# Designing a minibinder for a pentapeptide repeat protein from Lapidilactobacillus

The chemical problem at this site was a broad face of strands and loops in which tyrosines sat among acids, lysines and small polar side chains. Covering such a surface costs bound water, so a binder has to offer buried polar groups new partners while keeping like charges apart.

The target was a pentapeptide repeat-containing protein from Lapidilactobacillus, possibly just one domain of it: MTTTFILPNLQPAQFTDLLKVEDAYLSQVEINQQQVDQLEIYHAIIEQARLTQLDLTNCDLEKFDLNQVEIKNCDFSNCHFEEATFYQVHFVNCKLIGATFDQAYLGDVTFEHCQLSLTNWHQLTAKQTAFTDCDLSDADFSEAKLTKTTFSGSRLEQASFLGTSLKNLDLSESIFKNLGVQMGDLYGVKLDQEQAARFAQIFLNVKISDPTD

The starting design was a 75-residue minibinder: MTAEELEALLENGKFEMEVLNVELDEEEGEFRIEAYDPDNEDEIVTATIPVEDLKGKNERRIVSDVRDAFREALR

The predicted pose of the binder on its target:
């Protein structure tokens, strides 16, 4: 799953320019090397943009709206993105540890090589979204709706999918030993053999034979 | 902005729900928007947005506000 779009004719801007424009809206901008702490902007919109080396720690960006945005080498740790809407957004090598995305919408979004541990995605709606080679340890995907969403190469250790159907999703290329699921959530999921055996042991208390024994 | 313009915008703005109808409720000063419930195809969900709340906003902001209204209606 790959998001592709073209960003020509970008103008230099600062993230804090969202505070200086009516309706907190930026389009066709490039934001480089900026650090912002504890900023609050409600319902900010950025579209057709490139964000590079942008550090937004402890920022509250409720209903943050991104459309056709490339984001590289940024740190959004502990930011609040509740009810955010991302459409055609590409995160590369970003840190979002502890960020919250309760009730967010992701359409055609990719996260590549991102640190997403301890993130909260409760009641997320995601369509055509990929988490590739990410750390999602201890992430909360409870009560989410996931369609055509992948986790290839991603660490899901201790992640929660309670109340989230995994039907038609493929976890065989993801890494975990313990995953928070209800047995019904697993209906129709694709697993590798070791993952399937582990869930059978957890839910059915079956004994798994070791071929060397 | 007219109800017809808003309906066209939602159809062309990559809005994720299938919009059935947009009408202006002149007495309440609101747009009333009907769409299919994405989790229950037989159900119609209605969201309302005050006309004043859309005044002066660009199209991307308007689509975002409509999405928010439906998120609230679908809670």
């Amino acid at each position: 799953m790959t998001t592709t779009f073209i960003l020509p004719n970008l103008q230099p801007a600062q993230f804090t320019d969202l505070l200086k424009v009516e309706d907190a809206y930026l389009s066709q901008v490039e934001i480089n090397q900026q650090q912002v702490d504890q900023l609050e902007i409600y319902h900010a919109i950025i579209e057709q943009a490139r964000l590079t080396q942008l550090d937004l720690t402890n920022c509250d960006l409720e209903k943050f709206d991104l459309n056709q945005v490339e984001i590289k080498n940024c740190d959004f740790s502990n930011c609040h993105f509740e009810e955010a809407t991302f459409y055609q957004v590409h995160f590369v090598n970003c840190k979002l540890i502890g960020a919250t995305f309760d009730q967010a919408y992701l359409g055609d979004v990719t996260f590549e090589h991102c640190q997403l541990s301890l993130t909260n995605w409760h009641q997320l709606t995601a369509k055509q979204t990929a988490f590739t080679d990410c750390d999602l340890s201890d992430a909360d995907f409870s009560e989410a709706k996931l369609t055509k969403t992948t986790f290839s190469g991603s660490r899901l250790e201790q992640a929660s999918f309670l109340g989230t159907s995994l039907k038609n999703l493929d976890l065989s290329e993801s890494i975990f030993k313990n995953l928070g699921v209800q047995m019904g959530d697993l209906y129709g999921v694709k697993l590798d053999q070791e993952q399937a055996a582990r869930f059978a042991q957890i839910f059915l208390n079956v004994k798994i034979s070791d071929p060397t024994d | 902005m007219t109800a017809e313009e808003l309906e066209a915008l939602l159809e062309n703005g990559k809005f994720e729900m299938e919009v059935l109808n947009v009408e202006l409720d002149e007495e309440e000063g609101e747009f009333r928007i009907e769409a299919y419930d994405p989790d229950n195809e037989d159900e119609i969900v209605t969201a309302t947005i005050p006309v004043e709340d859309l005044k002066g906003k660009n199209e991307r902001r308007i689509v975002s506000d409509v999405r928010d209204a439906f998120r609230e209606a679908l809670r």

All structures and binding outcomes here came from computer prediction, and none from an assay. Each mutant was compared with the parent sequence, meaning the best design up to that point. The starting design had no reliably predicted placement on the target.

## The binder's second helix and the loop at positions 14 and 16

The first mutant modeled was R61V, and it appeared to impair binding. It traded a long, positive side chain in the binder's second helix for a short, branched one. Neither version docked convincingly, so no particular contact could be blamed.

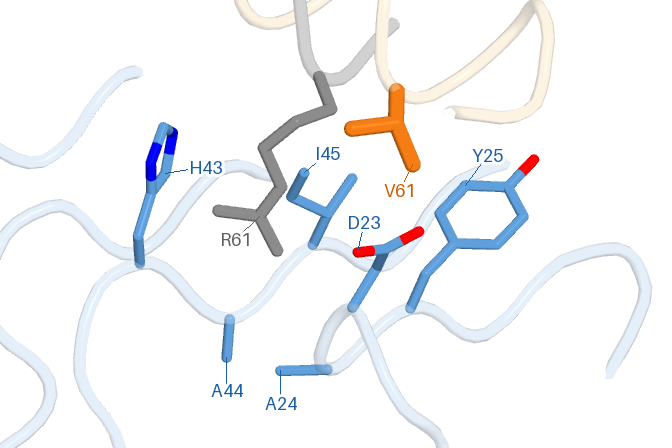
Close-up of R61V near target Asp23, Tyr25, His43 and Ile45, with the old side chain gray, the new one orange and target residues blue. In every panel, a dashed line is a polar contact in that particular model; the text counts only contacts that most of the models share.

Per the model, R60N, R71H and R75S together probably impaired recognition of the target. They removed arginines from the second helix and the binder's tip. Losing positive charge may have mattered against an acid-rich target, but the placement stayed uncertain and the replacements could not be judged separately.

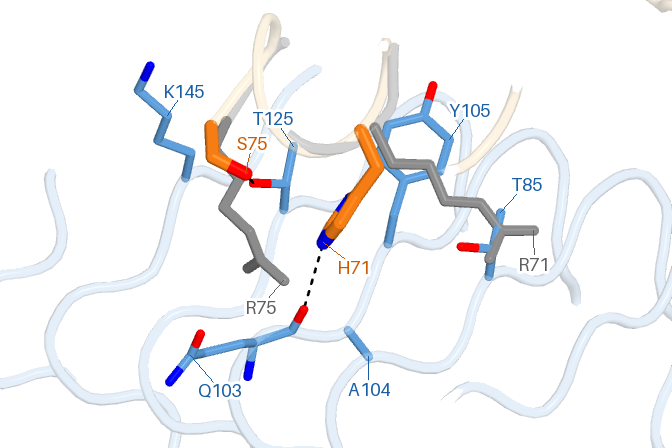
R71H and R75S, shown with target Thr85, Gln103, Tyr105 and Lys145.

The combination of K14S, R60E and R61V was expected to weaken binding. It also made the binder more negative, both in an early loop and in the second helix. Again there was no trustworthy complex to explain the result.

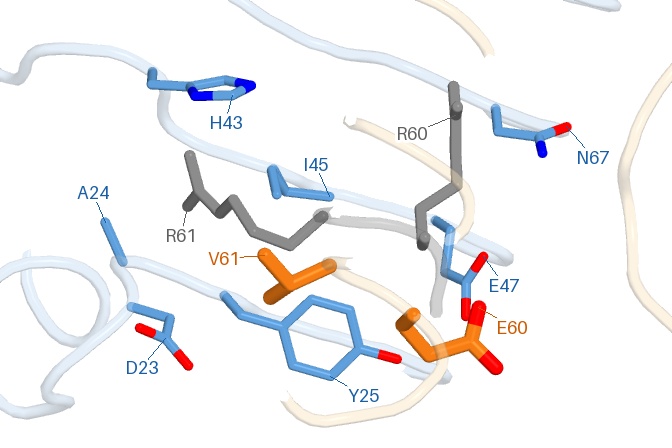
R60E and R61V, shown with target Asp23, Tyr25, His43 and Glu47.

Next came S64N, R67P and R75V, which in the model appeared to impair binding. Proline lacks the backbone NH that a helix needs, making Pro67 a plausible suspect, though it was never tested alone and the mutant found no dependable pose.

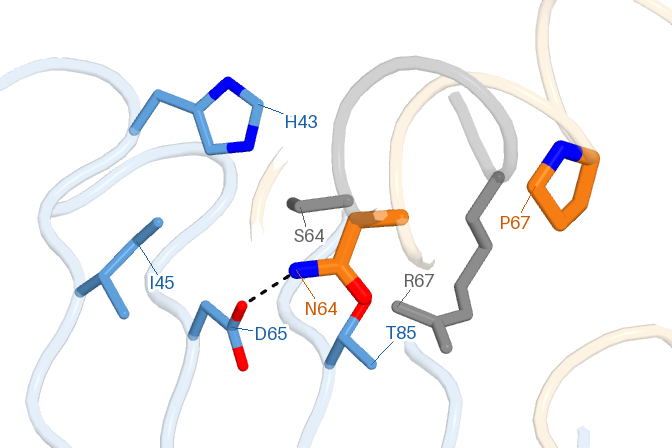
S64N and R67P, shown with target His43, Ile45, Asp65 and Thr85.

According to the prediction, E16S probably impaired recognition. It shortened a binder loop side chain and removed an acid, so shedding negative charge was apparently not enough here. Docking remained too uncertain to say more.

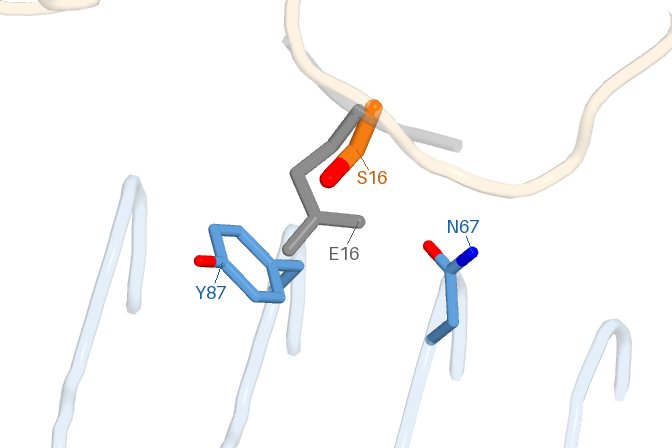
E16S, shown with target Asn67 and Tyr87.

K14E, R61E and E72D were together expected to weaken binding. The first two reversed positive charges, while the last shortened an acid in the second helix. Repulsion from target acids was a possible cause, but there were no reliable contacts to check it against.

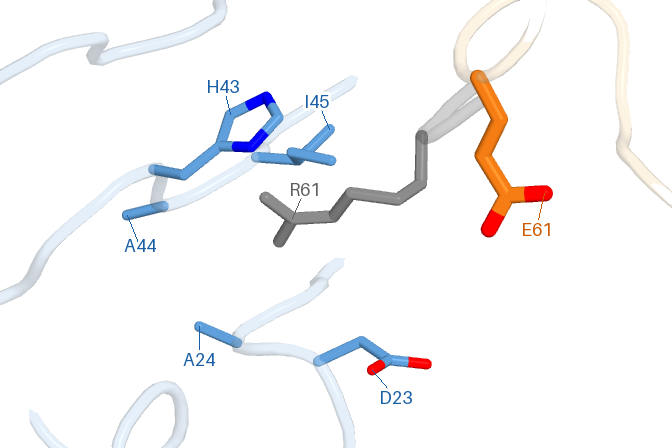
R61E, shown with target Asp23, His43 and Ile45.

With R71Y, modeled binding appeared essentially unaffected. An aromatic ring took the place of a helix arginine, and the binder still had no settled position, so the tie said little about either side chain. The starting design remained the parent sequence.

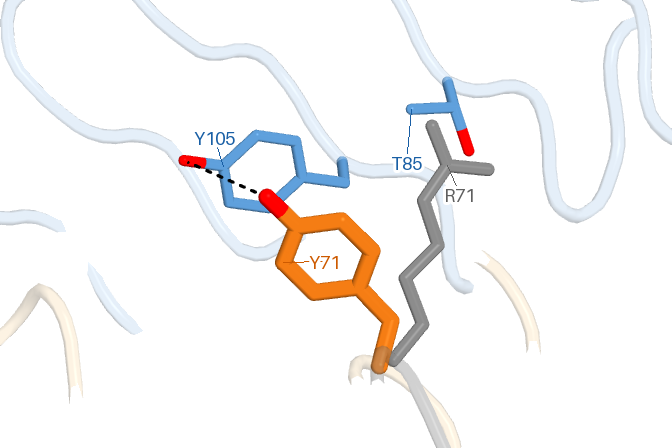
R71Y, shown with target Thr85 and Tyr105.

## The edge around target Asp23 and His43

Per the model, D65N probably enhanced recognition of the target. A credible pose now emerged, although the binder's new Asn65, in the second helix, only grazed target His43. Such a light contact hardly explained the gain. More likely, swapping a carboxylate for a neutral amide of similar size eased the approach to an acidic surface. D65N was carried forward.

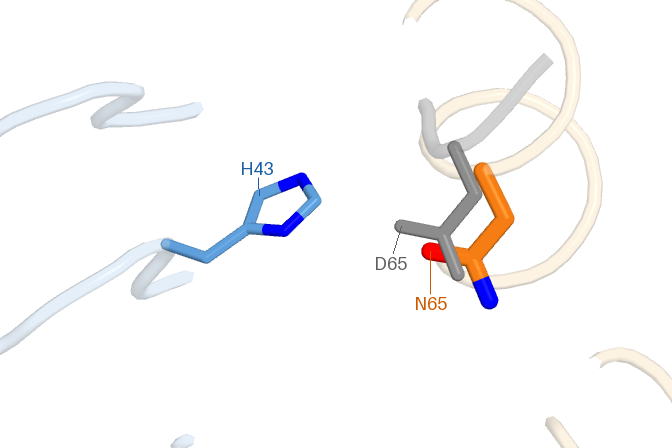
D65N, shown with target His43.

K57L was expected to weaken binding sharply. In the parent sequence, Lys57 reached from a binder loop to form a salt bridge with target Asp23. Leucine cannot pair with an acid, and the mutant lost its defined pose, suggesting that this arrangement leaned on the charge pair. Lys57 stayed.

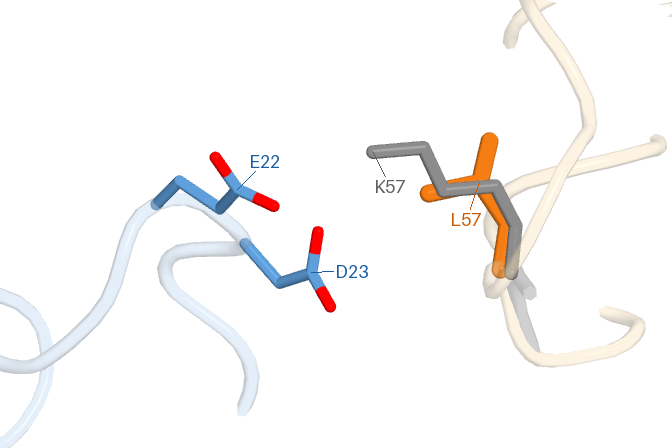
K57L, shown with target Glu22 and Asp23.

## The tyrosines and the surrounding face

The following mutant carried E16F, which appeared to enhance predicted binding greatly. The binder's Glu16 had rested against target Tyr105, whereas Phe16 lay against both Tyr87 and Tyr105. A phenyl ring can cover tyrosines without the cost of burying a charge. That would also fit the earlier result with serine, which offered little surface to pack with.

The binder shifted as well. Its Asp37 gained a salt bridge to target Lys127, and its Pro38 and Asp39 settled against the same lysine. It gave up the salt bridges from Asp39 to target Lys145 and from Lys57 to target Asp23, along with the packing of Asn58 on target Tyr25. The Lys57 bridge was evidently dispensable in this new pose. E16F joined D65N in the parent sequence.

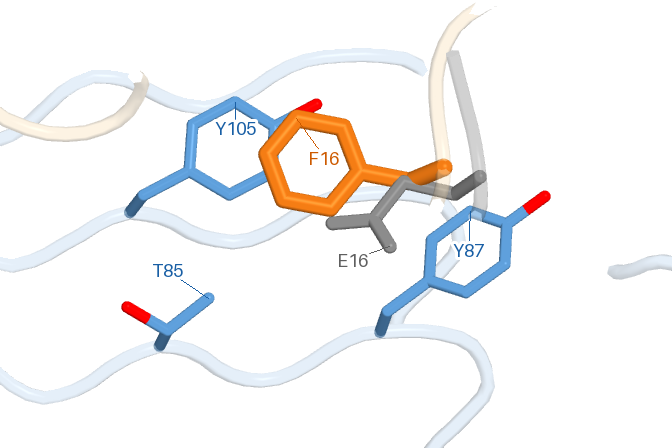
E16F, shown with target Thr85, Tyr87 and Tyr105.

By the model's account, K14I, D37L and R61L together probably impaired recognition severely. The binder's Lys14 had touched target Gln68 and hydrogen bonded through its own backbone to target Asn67, while Asp37 had paired with target Lys127. Binder Arg61 had hydrogen bonded to target His43 and to the backbone of Asp23 and His43, and had leaned on Ile45. The hydrophobic substitutes could supply none of the side-chain polar bonds, and no clear pose survived. The blame could not be divided among them.

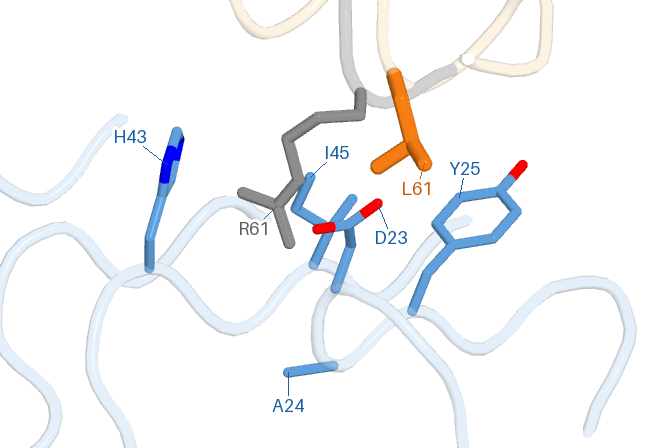
R61L, shown with target Asp23, Tyr25, His43 and Ile45.

L74I was expected to weaken binding. At the end of the binder's second helix, Leu74 had packed against target Tyr105, while Ile74 instead made a backbone hydrogen bond to target Lys145. Binder Glu72 came close to the like-charged target Glu83, and contacts from binder Pro38, Arg61 and Arg75 to target Lys127, His43 and Gln103, respectively, were lost. Branching nearer the backbone perhaps spoiled the fit against the ring and disturbed the helix, so leucine was kept.

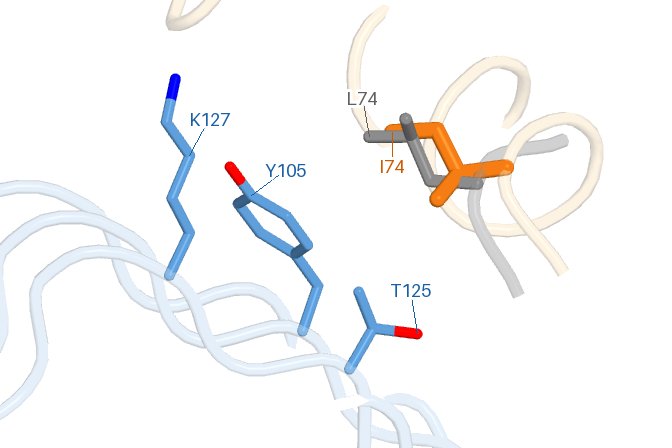
L74I, shown with target Tyr105, Thr125 and Lys127.

When R71D was modeled, it appeared to impair binding badly. Despite lying near the positive target Lys63, binder Arg71 had formed a salt bridge with target Glu83, hydrogen bonded to the backbone of Glu83 and Gln103, and packed against Ala104 and Tyr105. Aspartate was presumably too short for these contacts and repelled by Glu83, and the complex became indeterminate. The earlier tolerance of tyrosine here had come in a binder with no established pose to lose.

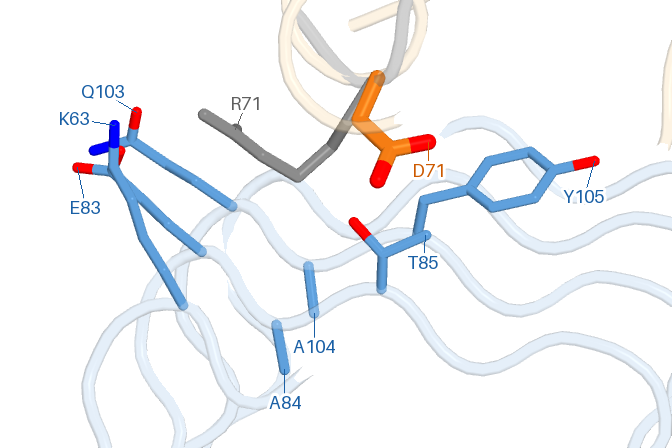
R71D, shown with target Lys63, Glu83, Gln103 and Tyr105.

Per the model, K14F probably impaired recognition by a wide margin. Binder Phe14 kept no consistent contact with the target, abandoning the lysine's contacts with target Asn67 and Gln68. Binder Pro38, Asp39 and Asn58 also lost contacts with target Lys127, Thr147 and Asp23, respectively. New ones, from binder Phe15 to target Tyr87, Lys57 to Asp23 and Arg71 to Thr85, did not compensate. A ring that suited the tyrosines two positions along seemed a poor match for these amides.

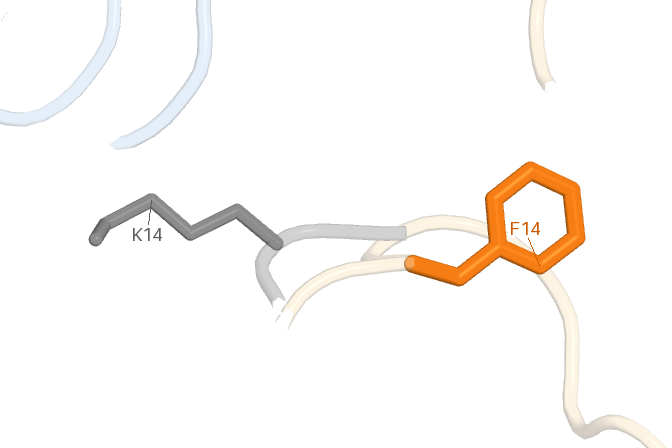
Close-up of K14F in the binder's loop.

## The rim from target Gln68 to Asp23

L9I, K14R and N58P were together expected to improve binding. Binder Arg14 kept the backbone hydrogen bond to target Asn67 and packed against Gln48, Asn67 and Gln68, covering more of the polar patch than lysine had. Position 9, in the binder's first helix, had no lasting target contact before or after. In the loop preceding the second helix, Pro58 gave up the asparagine's hydrogen bond to target Asp23 and merely brushed it. The arginine's extra reach was an attractive explanation, but loop stiffening or a change within the binder could also have contributed. All three were carried forward.

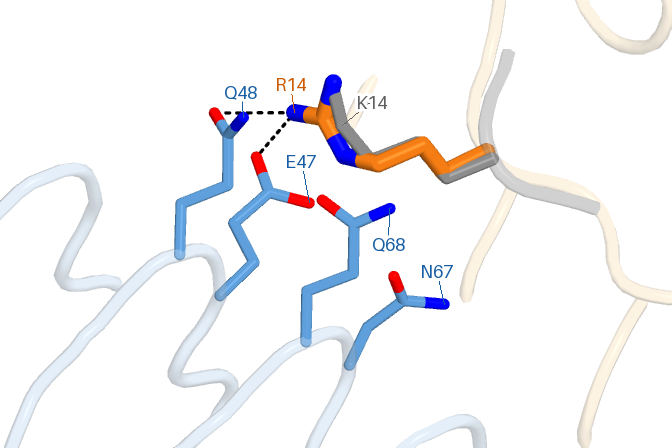
K14R, shown with target Glu47, Gln48, Asn67 and Gln68.

R61V was modeled again in this new parent sequence, and it appeared to impair binding heavily. Binder Val61 touched target Asp23 and Tyr25, but lost the arginine's hydrogen bonds to the backbone of Asp23 and His43 and its contact with Ile45. The binder moved, and its Asp37, Pro38 and Asp39 let go of target Lys127. Salt bridges from binder Asp39 to target Lys145 and Lys57 to Asp23 returned, and Arg14 met target Tyr87, without making up the loss. Arg61 probably anchored this edge, consistent with the poorer predictions for every mutant carrying valine, leucine or glutamate there.

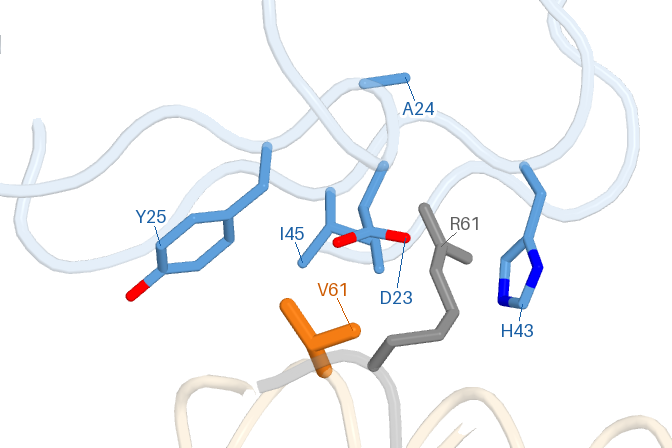
R61V, shown with target Asp23, Tyr25, His43 and Ile45.

## What the target wanted from a binder

The best design carried L9I, K14R, E16F, N58P and D65N. It had a confidently modeled interface and was predicted to bind far better than the starting design.

Final sequence: MTAEELEAILENGRFFMEVLNVELDEEEGEFRIEAYDPDNEDEIVTATIPVEDLKGKPERRIVSNVRDAFREALR

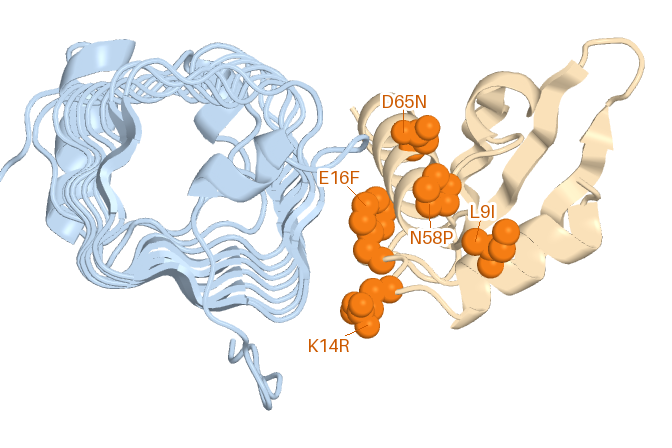
The whole final complex, with the target pale blue, the binder pale orange and the side chains that differ from the start as orange spheres.

The predictions favored a small hydrophobic center, with an aromatic ring at binder position 16 over target Thr85, Tyr87 and Tyr105, and leucine at 74 against Tyr105. Around it they favored long, positive side chains: Arg61 at the backbone of target Asp23 and His43, Arg71 at target Glu83, and arginine or lysine at 14 beside target Asn67 and Gln68. Neutral asparagine was preferred to aspartate at binder position 65.

Other modeled contacts were never tested singly. Binder Arg60 and Arg67 paired with target Asp23 and Asp65, respectively, and binder Ser64 hydrogen bonded to target His43 and Asp65. The binder's acids found target lysines, with Asp37 and Asp39 at Lys127 and Asp68 at Lys63.

What the predictions discouraged was stripping positive charge from the second helix, placing an acid opposite target Glu83, swapping Leu74 for isoleucine, and putting hydrophobic side chains at binder positions 14 or 61, where the target offered polar partners.